# Reading a Helical Face: Heavy- and Light-Chain Swaps on a PilT-Domain Protein

The target is a PilT protein domain protein from Actinomycetes, and the binder is an antibody Fv, a heavy-chain and a light-chain variable domain. Everything said here about structure or outcome is computed by a model; none of it has been measured at the bench.

Target: MSGYVLDDLALSAGLAGTGSEHHRRELSRLLRGAIDGGPALDVPALCLAEATAARPAIAGHLADIIAVAPAGAIDICGLTRTGYLGTLRSHNPHLDWPASHAAMLALATGLPVLTVDSDRYGGVPVNVLSL

Starting design: VH: QVQLTESGPGLVAPSQSLSITCTVSGFSLTKYAVHWVRQPPGKGLEWLVVIRYDGDTRYNSALKSRLSISKDNSKSQVFLKMNSLQTDDTAMYYCARGSSFLYWGQGTTLTVSS VL: DIELTQSPATLSVTPGDSVSLSCRASQSALFFYHWYQQKSHESPRLLIKYVDELVSGIPSRFSGSGSGTDFTLSINSVETEDFGMYFCQQSHRLPTTFGGGTKLEIK

This is the structural model for those sequences.
């Protein structure tokens, strides 16, 4: 397993100043790891949009980090299969759109989802890890 | 071995343009970003610009109107151009890789003298 | 832009002394702070990355610490080869920025 899907709750906790010192330290460790050739980070576009709506500075902060990262280290993953996304949410109505996007990417890639709410993805067969 | 080597003209008159080249080895420009950083004599370090693996660029806004960066992936070369040189552009110019810069070139001195 | 202020500007010490160099950021760069040594006529040399991670090949007498916006480079028992300039850097936001430096010199 060579990467993580980073959801909106993890982004907010680590970058927005609303999380604990632990969350800021752990997200920084993951970002530096990806920059230095460690496990890659996939950021679902809807998760970034959600986190940015709550705290506008997040998008700029992440963009600056990505601007200097090596290829494939940190990717913002766009919407490419919106029909499948809708079907996933229809079958899992507790998921909001950001969570549905993270779950879809995790299912497609086999990567675990990093979040601060490990119960968020209940009923979906994805690996979930706490930030 | 990761290596970066700068080359440039050394001495340039005011109002002229600079072109300096960073030649890299031990890594691919299609994988890693390369930065330019300068240091005036006896002074601190100033970041200028980065060119990303895919060709996207980000400039120090204070200098953006006078700078351009490009690269040739097949030749493993990154090119910095700076227009309208002034005497306070006199500095050592480095290329570097990373965001914490583990790898630096040896630098090339630019002197802008009238 | 995130401004980094280093203090003191100059430290005069005797070999064997232990010293601490300070770097303060105008706003948080999270944990994306790095320390460099630069000797006359040389490129900067990365010592510490990400606050406290010692770079491979750097002597263990160098260490980093800090939180928030206040960060410290410590040298335990300064050796003669340690004299030179020290810079901090933040890499969280572009433009990446450097402190003005601390000169470590022999007393």
């Amino acid at each position: 397993m060579s990467g993580y899907v980073l959801d909106d709750l993890a982004l907010s906790a680590g970058l927005a100043g609303t999380g604990s010192e632990h969350h800021r330290r752990e997200l920084s460790r993951l970002l530096r790891g990806a920059i230095d050739g460690g496990p890659a980070l996939d950021v679902p576009a809807l998760c970034l949009a959600e986190a940015t709506a709550a705290r506008p500075a997040i998008a700029g902060h992440l963009a600056d980090i990505i601007a200097v990262a090596p290829a494939g280290a940190i990717d913002i993953c766009g919407l490419t299969r919106t029909g499948y996304l809708g079907t996933l949410r229809s079958h899992n109505p507790h998921l909001d759109w950001p969570a549905s996007h993270a779950a879809m990417l995790a299912l497609a890639t086999g990567l675990p989802v990093l979040t601060v709410d490990s119960d968020r993805y209940g009923g979906v067969p994805v690996n979930v890890l706490s930030l | 071995q990761v290596q970066l080597t700068e080359s440039g003209p050394g001495l340039v008159a005011p109002s002229q343009s600079l072109s300096i080249t960073c030649t890299v080895s031990g890594f691919s420009l299609t994988k890693y970003a390369v930065h330019w950083v300068r240091q005036p004599p006896g002074k601190g370090l100033e970041w200028l610009v980065v060119i990303r693996y895919d060709g996207d660029t980000r400039y120090n806004s204070a200098l953006k109107s006078r700078l351009s960066i490009s690269k040739d992936n097949s030749k493993s070369q990154v090119f910095l151009k700076m227009n309208s040189l002034q005497t306070d552009d006199t500095a050592m110019y480095y290329c570097a890789r990373g965001s914490s810069f583990l790898y630096w070139g040896q630098g090339t001195t630019l002197t802008v003298s009238s | 832009d995130i401004e980094l202020t280093q203090s003191p500007a100059t430290l005069s010490v005797t070999p064997g002394d232990s010293v601490s160099l300070s770097c303060r950021a105008s706003q948080s760069a999270l944990f994306f702070y790095h320390w460099y040594q630069q000797k006359s006529h040389e490129s900067p040399r990365l010592l510490i990355k990400y606050v406290d991670e010692l770079v491979s090949g750097i002597p263990s007498r160098f260490s980093g610490s800090g939180s928030g916006t206040d960060f410290t480079l410590s040298i335990n028992s300064v050796e003669t080869e340690d004299f030179g300039m020290y810079f901090c850097q933040q890499s969280h936001r572009l433009p990446t920025t450097f402190g003005g430096g601390t000169k470590l010199e022999i007393k």

Numbering runs sequentially along each chain shown, not by an antibody scheme.

The site poses a mixed chemical problem. Two helical stretches offer greasy side chains (the target's L31, I35, I65 and V68) interleaved with charged or polar ones (R32, D36, H61 and D64). Beside them a loop, A69, P70 and A71, presents small side chains and exposed backbone. A binder has to fill the greasy parts, answer the charges and satisfy the backbone at once. In the starting design, the heavy chain covers the loop and the end of the second helix, while the light chain covers the first helix and the H61 to D64 stretch. This design is the first current lead.

## Heavy-chain A33->G and Y53->A, light-chain E53->K and R93->N

Q: Heavy-chain A33 (CDR-H1) lies lightly against the target's A67 and V68, and heavy-chain Y53 (CDR-H2) packs on P70 and A71. Light-chain E53 (CDR-L2) forms a salt bridge with R32; light-chain R93 (CDR-L3) hydrogen-bonds to H61 and pairs with D64. What happens when all four are swapped?

A: The variant is predicted to weaken binding greatly, so the starting design stays the current lead. The model finds no dependable placement, leaving no new contacts to read. Losing an aromatic ring and two charge pairings together probably hurts, but the blame cannot be divided.

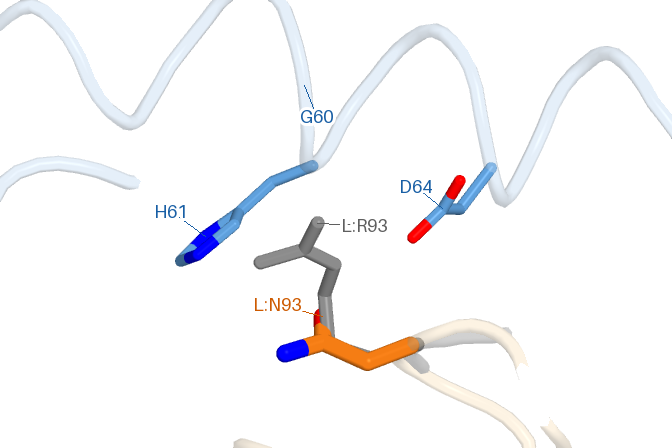
Light-chain R93->N laid onto the earlier design's pose, near the target's G60, H61 and D64; old side chain gray, new one orange, target residues blue. In every panel, a dashed line is a polar contact in that particular model; the description keeps to bonds found in a majority of the models.

## Light-chain L30->F

Q: Light-chain L30, in CDR-L1, sits at the edge of the interface, lightly touching the target's G14, L15, R24 and S28. Does an aromatic ring serve better there?

A: This swap is predicted to weaken binding, and the current lead is unchanged. The variant has no reliably modelled pose, and the contacts do not explain why one greasy side chain should do worse than another here.

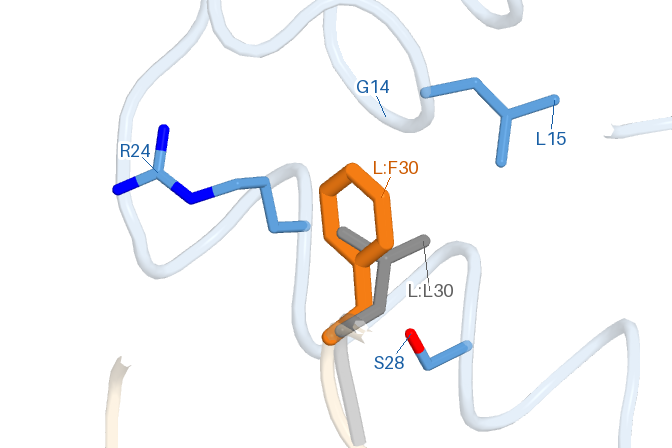
Light-chain L30->F with the target's G14, L15, R24 and S28.

## Heavy-chain Y53->Q

Q: Heavy-chain Y53 lays its ring against the target's P70 and A71. Can glutamine, polar and without a ring, replace it?

A: Binding is predicted to weaken greatly, and the current lead holds. No trustworthy pose emerges. Since this is the only swap, the loss belongs to position 53; a likely reason is that glutamine cannot supply the broad aromatic surface that tyrosine offers to proline and alanine.

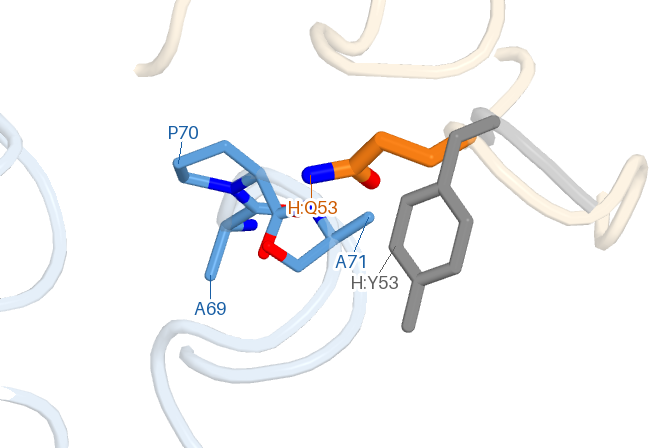
Heavy-chain Y53->Q laid onto the earlier design's pose, with the target's A69, P70 and A71.

## Heavy-chain V50->F

Q: Heavy-chain V50, in CDR-H2, makes only light contact with the target's A67 and V68. Would a larger greasy side chain fill more of that space?

A: The prediction is a large weakening of binding, so the current lead stands. The model cannot place this variant with confidence. Phenylalanine is much bulkier than valine, and crowding is a plausible inference, though no pose confirms it.

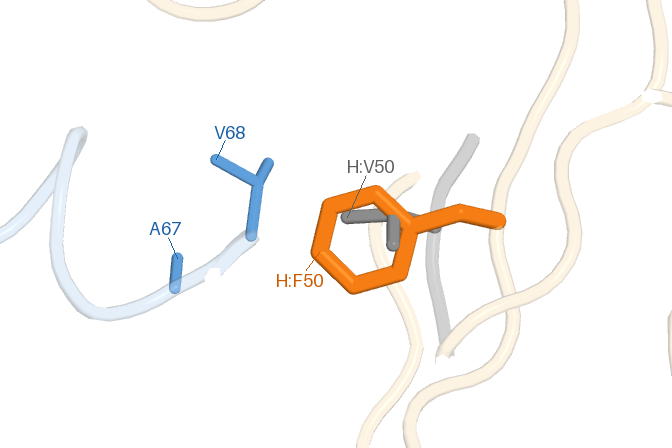
Heavy-chain V50->F with the target's A67 and V68.

## Light-chain F32->M

Q: Light-chain F32, in CDR-L1, packs on the target's S28 and L31. Methionine is also greasy, but flexible and not aromatic. Is it an acceptable substitute?

A: In this design it is predicted to weaken binding greatly, and the current lead is kept. The pose is too uncertain to show what methionine would touch, so the contacts leave the size of the loss unexplained.

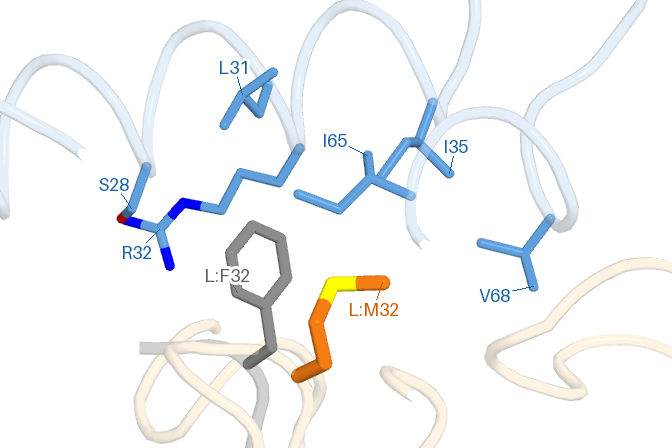
Light-chain F32->M with the target's S28, L31, R32, I35, I65 and V68.

## Heavy-chain T30->P, R52->Y and Y53->R, light-chain Y50->F

Q: Heavy-chain T30 (CDR-H1) grazes the target's A71. Heavy-chain R52 (CDR-H2) hydrogen-bonds through its side chain to the backbone of I66 and packs on A67, next to Y53 on P70 and A71. Light-chain Y50 (CDR-L2) packs on R32. How does the design fare with all four changed?

A: Much weaker binding is predicted, and the current lead does not move. Again there is no dependable pose. The variant loses the Y53 ring, which the glutamine swap already suggests is important, but the shares of the other three swaps remain unknown.

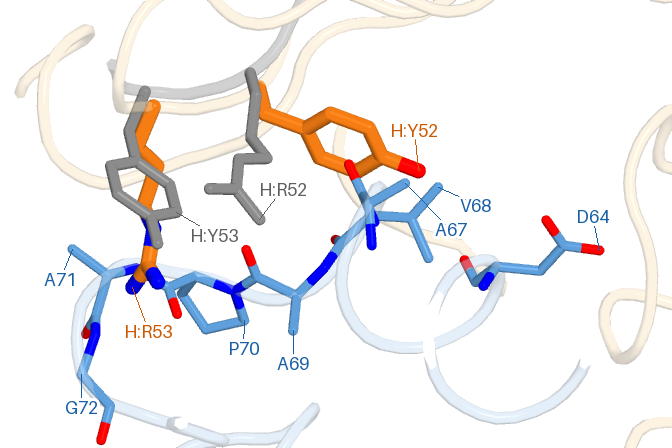
Heavy-chain Y53->R and R52->Y laid onto the earlier design's pose, with the target's D64, A67, V68, A69, P70, A71 and G72.

## Heavy-chain A33->N

Q: Heavy-chain A33 sits in CDR-H1 beside the target's A67 and V68, touching them only lightly. What does a small polar side chain do there?

A: This swap is predicted to strengthen binding, and the variant becomes the current lead. The N33 side chain now hydrogen-bonds to the backbone of the target's V68 and A69, which alanine cannot do; that is the likely source of the gain. Elsewhere, heavy-chain R52 bonds to the backbone of A67, light-chain L30 packs on H61 and light-chain F31 reaches L31. In exchange, heavy-chain H35 leaves V68, heavy-chain R58 gives up its salt bridge with D64 and light-chain F31 leaves R24.

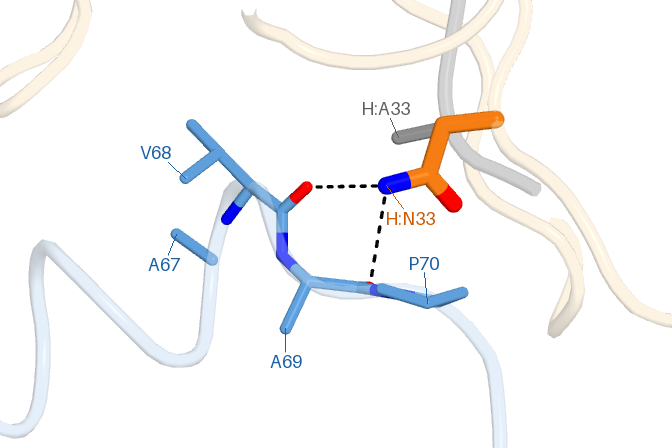
Heavy-chain A33->N with the target's A67, V68, A69 and P70.

## Heavy-chain Y32->R and Y53->T, light-chain K49->R and S91->E

Q: With N33 in place, heavy-chain Y32 (CDR-H1) packs on the target's P70, and Y53 on P70 and A71. Light-chain K49, a framework residue, pairs with D36, and light-chain S91 (CDR-L3) lightly meets V68. Can these four be exchanged together?

A: Binding is predicted to weaken greatly; the N33 design remains the current lead. The model offers no reliable pose. Two aromatic rings disappear from the proline-containing loop, a probable cost, while K49->R at least keeps its positive charge. The individual effects are not separated.

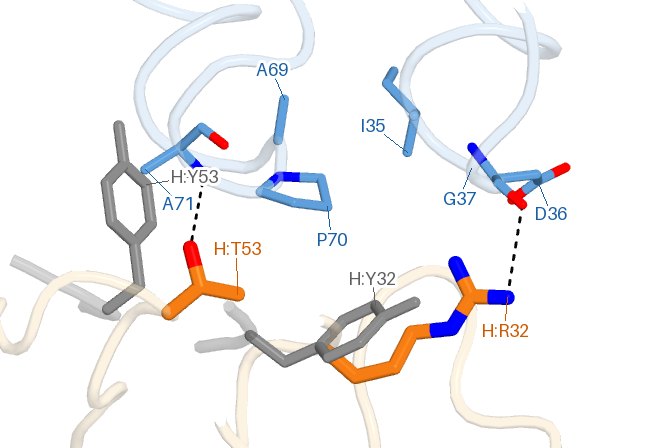
Heavy-chain Y53->T and Y32->R with the target's I35, D36, G37, A69, P70 and A71.

## Heavy-chain F101->M

Q: Heavy-chain F101, in CDR-H3, makes no steady contact with the target. Does its identity matter?

A: Apparently it does: methionine is predicted to weaken binding, and the current lead is retained. M101 has no steady target contact either, so the interface does not explain the loss. Phenylalanine may help support the loop from within the antibody, but that is only an inference.

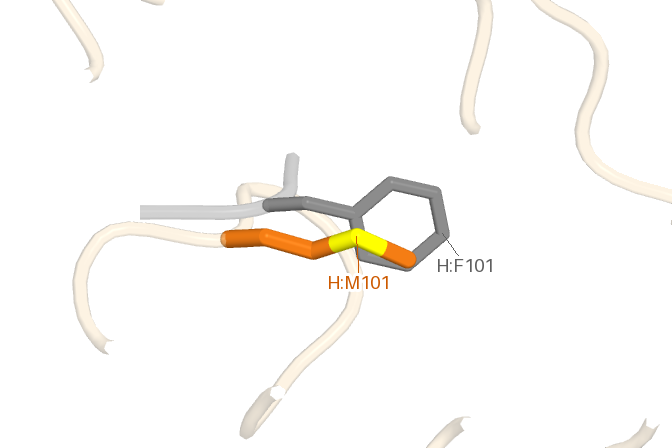
Heavy-chain F101->M, with no target residue close enough to be drawn.

## Heavy-chain K31->R

Q: Heavy-chain K31, in CDR-H1, joins the target's A71 backbone to backbone. Does the choice between two positively charged side chains matter?

A: Binding is predicted to stay about the same, and K31 is kept in the current lead. R31 forms the same backbone-to-backbone bond, which fits the result: that link does not depend on which of these side chains is present.

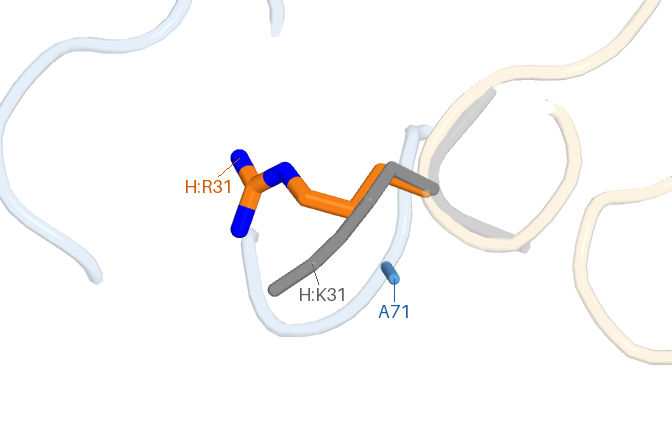
Heavy-chain K31->R with the target's A71.

## Light-chain F32->M, with heavy-chain N33 present

Q: In the current lead, light-chain F32 packs on the target's I35 and I65, not on S28 and L31 as it did in the starting design. Does methionine behave differently in this setting?

A: Here the swap is predicted to strengthen binding, and M32 joins N33 in the current lead. M32 packs on I35 alone, while neighboring light-chain F31 gains contact with R32. The reversal shows that the value of this swap depends on its surroundings; the contacts do not settle why.

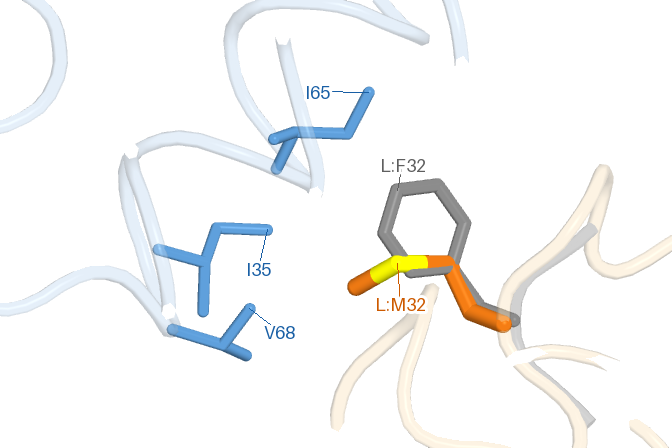
Light-chain F32->M with the target's I35, I65 and V68.

## Heavy-chain D56->I, light-chain L30->F, D52->E and R93->G

Q: Heavy-chain D56 (CDR-H2) has no steady target contact. Light-chain L30 packs on the target's H61, D52 (CDR-L2) pairs with R32, and R93 (CDR-L3) pairs with D64. What follows from swapping all four?

A: The combination is predicted to strengthen binding, and all four swaps enter the current lead. I56 and F30 make no steady target contact, and E52 only lightly meets R32. G93 replaces the salt bridge with a backbone-to-backbone hydrogen bond to D64. This trial alone cannot say which swap brings the gain.

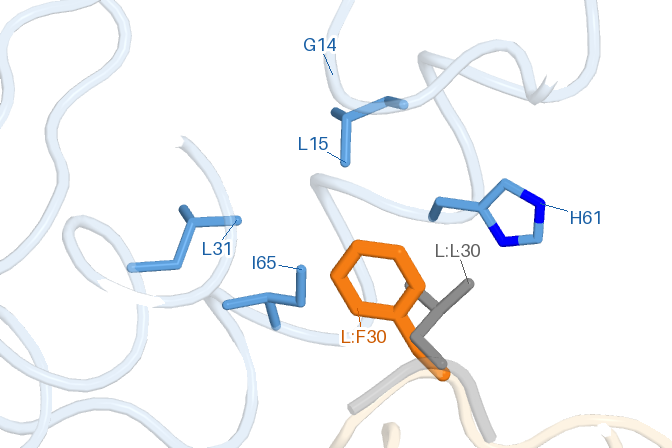
Light-chain L30->F with the target's G14, L15, L31, H61 and I65.

## Heavy-chain S99->L

Q: Heavy-chain S99, in CDR-H3, packs on the target's V68. Would a larger greasy side chain gain from this nonpolar surface?

A: It is predicted to weaken binding, so S99 stays in the current lead. L99 touches both I35 and V68, yet the wider reach does not pay. Leucine's extra bulk may disturb a close fit.

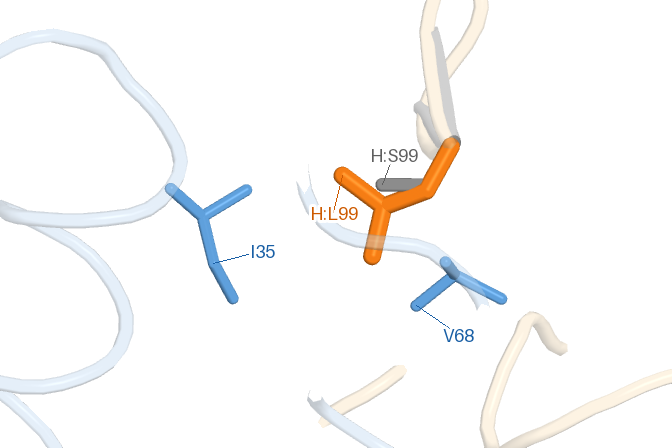
Heavy-chain S99->L with the target's I35 and V68.

## Light-chain G93->R

Q: Light-chain G93 bonds backbone to backbone with the target's D64. Does restoring arginine, with its positive charge, improve on that?

A: No; binding is predicted to weaken, and the current lead keeps G93. R93 regains the salt bridge with D64, but light-chain F31 loses I65 and H92 loses D64. The long side chain may displace these neighbors at a cost its charge pairing does not repay.

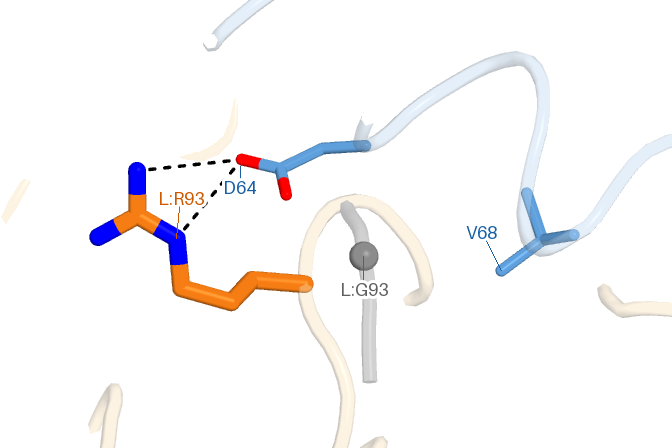
Light-chain G93->R with the target's D64 and V68.

## Light-chain F30->L

Q: Light-chain F30 has no steady contact with the target. Does returning to leucine recover anything useful?

A: Predicted binding is about the same, and F30 remains in the current lead. L30 packs on the target's H61 again, but this edge contact seems to add little in this setting.

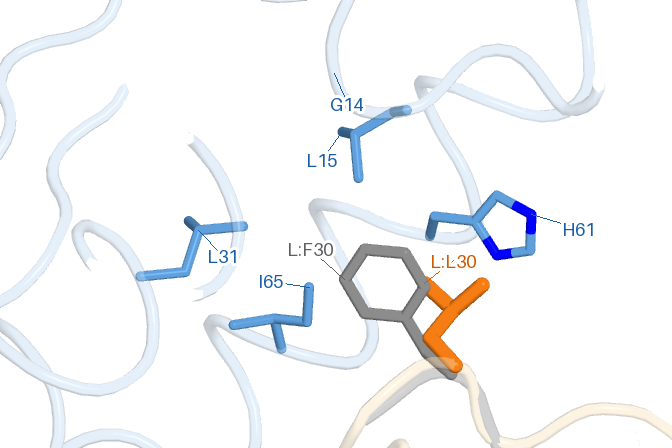
Light-chain F30->L with the target's G14, L15, L31, H61 and I65.

## Heavy-chain S99->A

Q: Heavy-chain S99 packs on the target's V68. Does its hydroxyl group matter?

A: Little change in binding is predicted, and S99 is kept. A99 still packs on V68, suggesting that small size counts for more here than the hydroxyl.

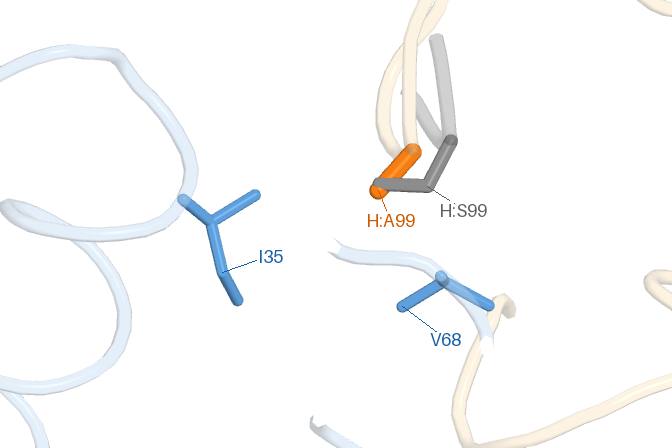
Heavy-chain S99->A with the target's I35 and V68.

## The final design

The overall best is the current lead after this last variant. It carries heavy-chain A33->N and D56->I, with light-chain L30->F, F32->M, D52->E and R93->G. Its binding is predicted to be far stronger than that of the starting design, and its modelled interface is confident.

Final design: VH: QVQLTESGPGLVAPSQSLSITCTVSGFSLTKYNVHWVRQPPGKGLEWLVVIRYDGITRYNSALKSRLSISKDNSKSQVFLKMNSLQTDDTAMYYCARGSSFLYWGQGTTLTVSS VL: DIELTQSPATLSVTPGDSVSLSCRASQSAFFMYHWYQQKSHESPRLLIKYVEELVSGIPSRFSGSGSGTDFTLSINSVETEDFGMYFCQQSHGLPTTFGGGTKLEIK

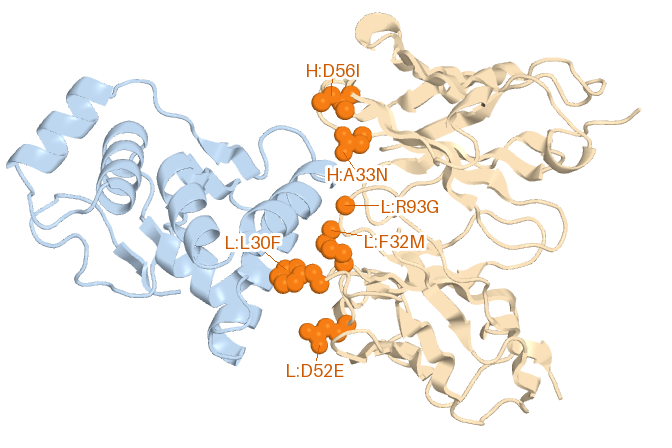
The whole final complex, target pale blue and binder pale orange, with the side chains that differ from the start as orange spheres.

## What this target wants from a binder

On the loop at A69 to A71, the predictions favor an aromatic side chain at heavy-chain 53. Glutamine alone fails there, and alanine, arginine and threonine all appear in failed combinations. Y32 also packs on P70 and is worth keeping, though its replacement is never tested alone. Heavy-chain 33 favors asparagine, whose side chain reaches the backbone of V68 and A69. At heavy-chain 31, lysine and arginine serve equally.

Near A67 and V68, the predictions favor restraint: valine over phenylalanine at heavy-chain 50, and serine or alanine over leucine at heavy-chain 99. Heavy-chain F101 is also best kept, despite lacking a target contact.

On the light chain, position 32 wants a greasy side chain matched to its setting: phenylalanine in the starting design, methionine once N33 is present. Position 93 favors glycine over arginine in the final setting, so an added charge pair is not automatically a gain. Position 30 tolerates leucine or phenylalanine there, although phenylalanine does worse in the starting design.

For the charged patches, the final model pairs light-chain K49 with D36 and E53 with R32, while Y50 contacts both target residues. Keeping these is sensible, but their swaps are tested only in combinations. The separate contributions of heavy-chain I56 and light-chain E52 also remain open. Above all, the predictions caution against removing the aromatic ring at heavy-chain 53, and against adding bulk where the heavy chain meets V68.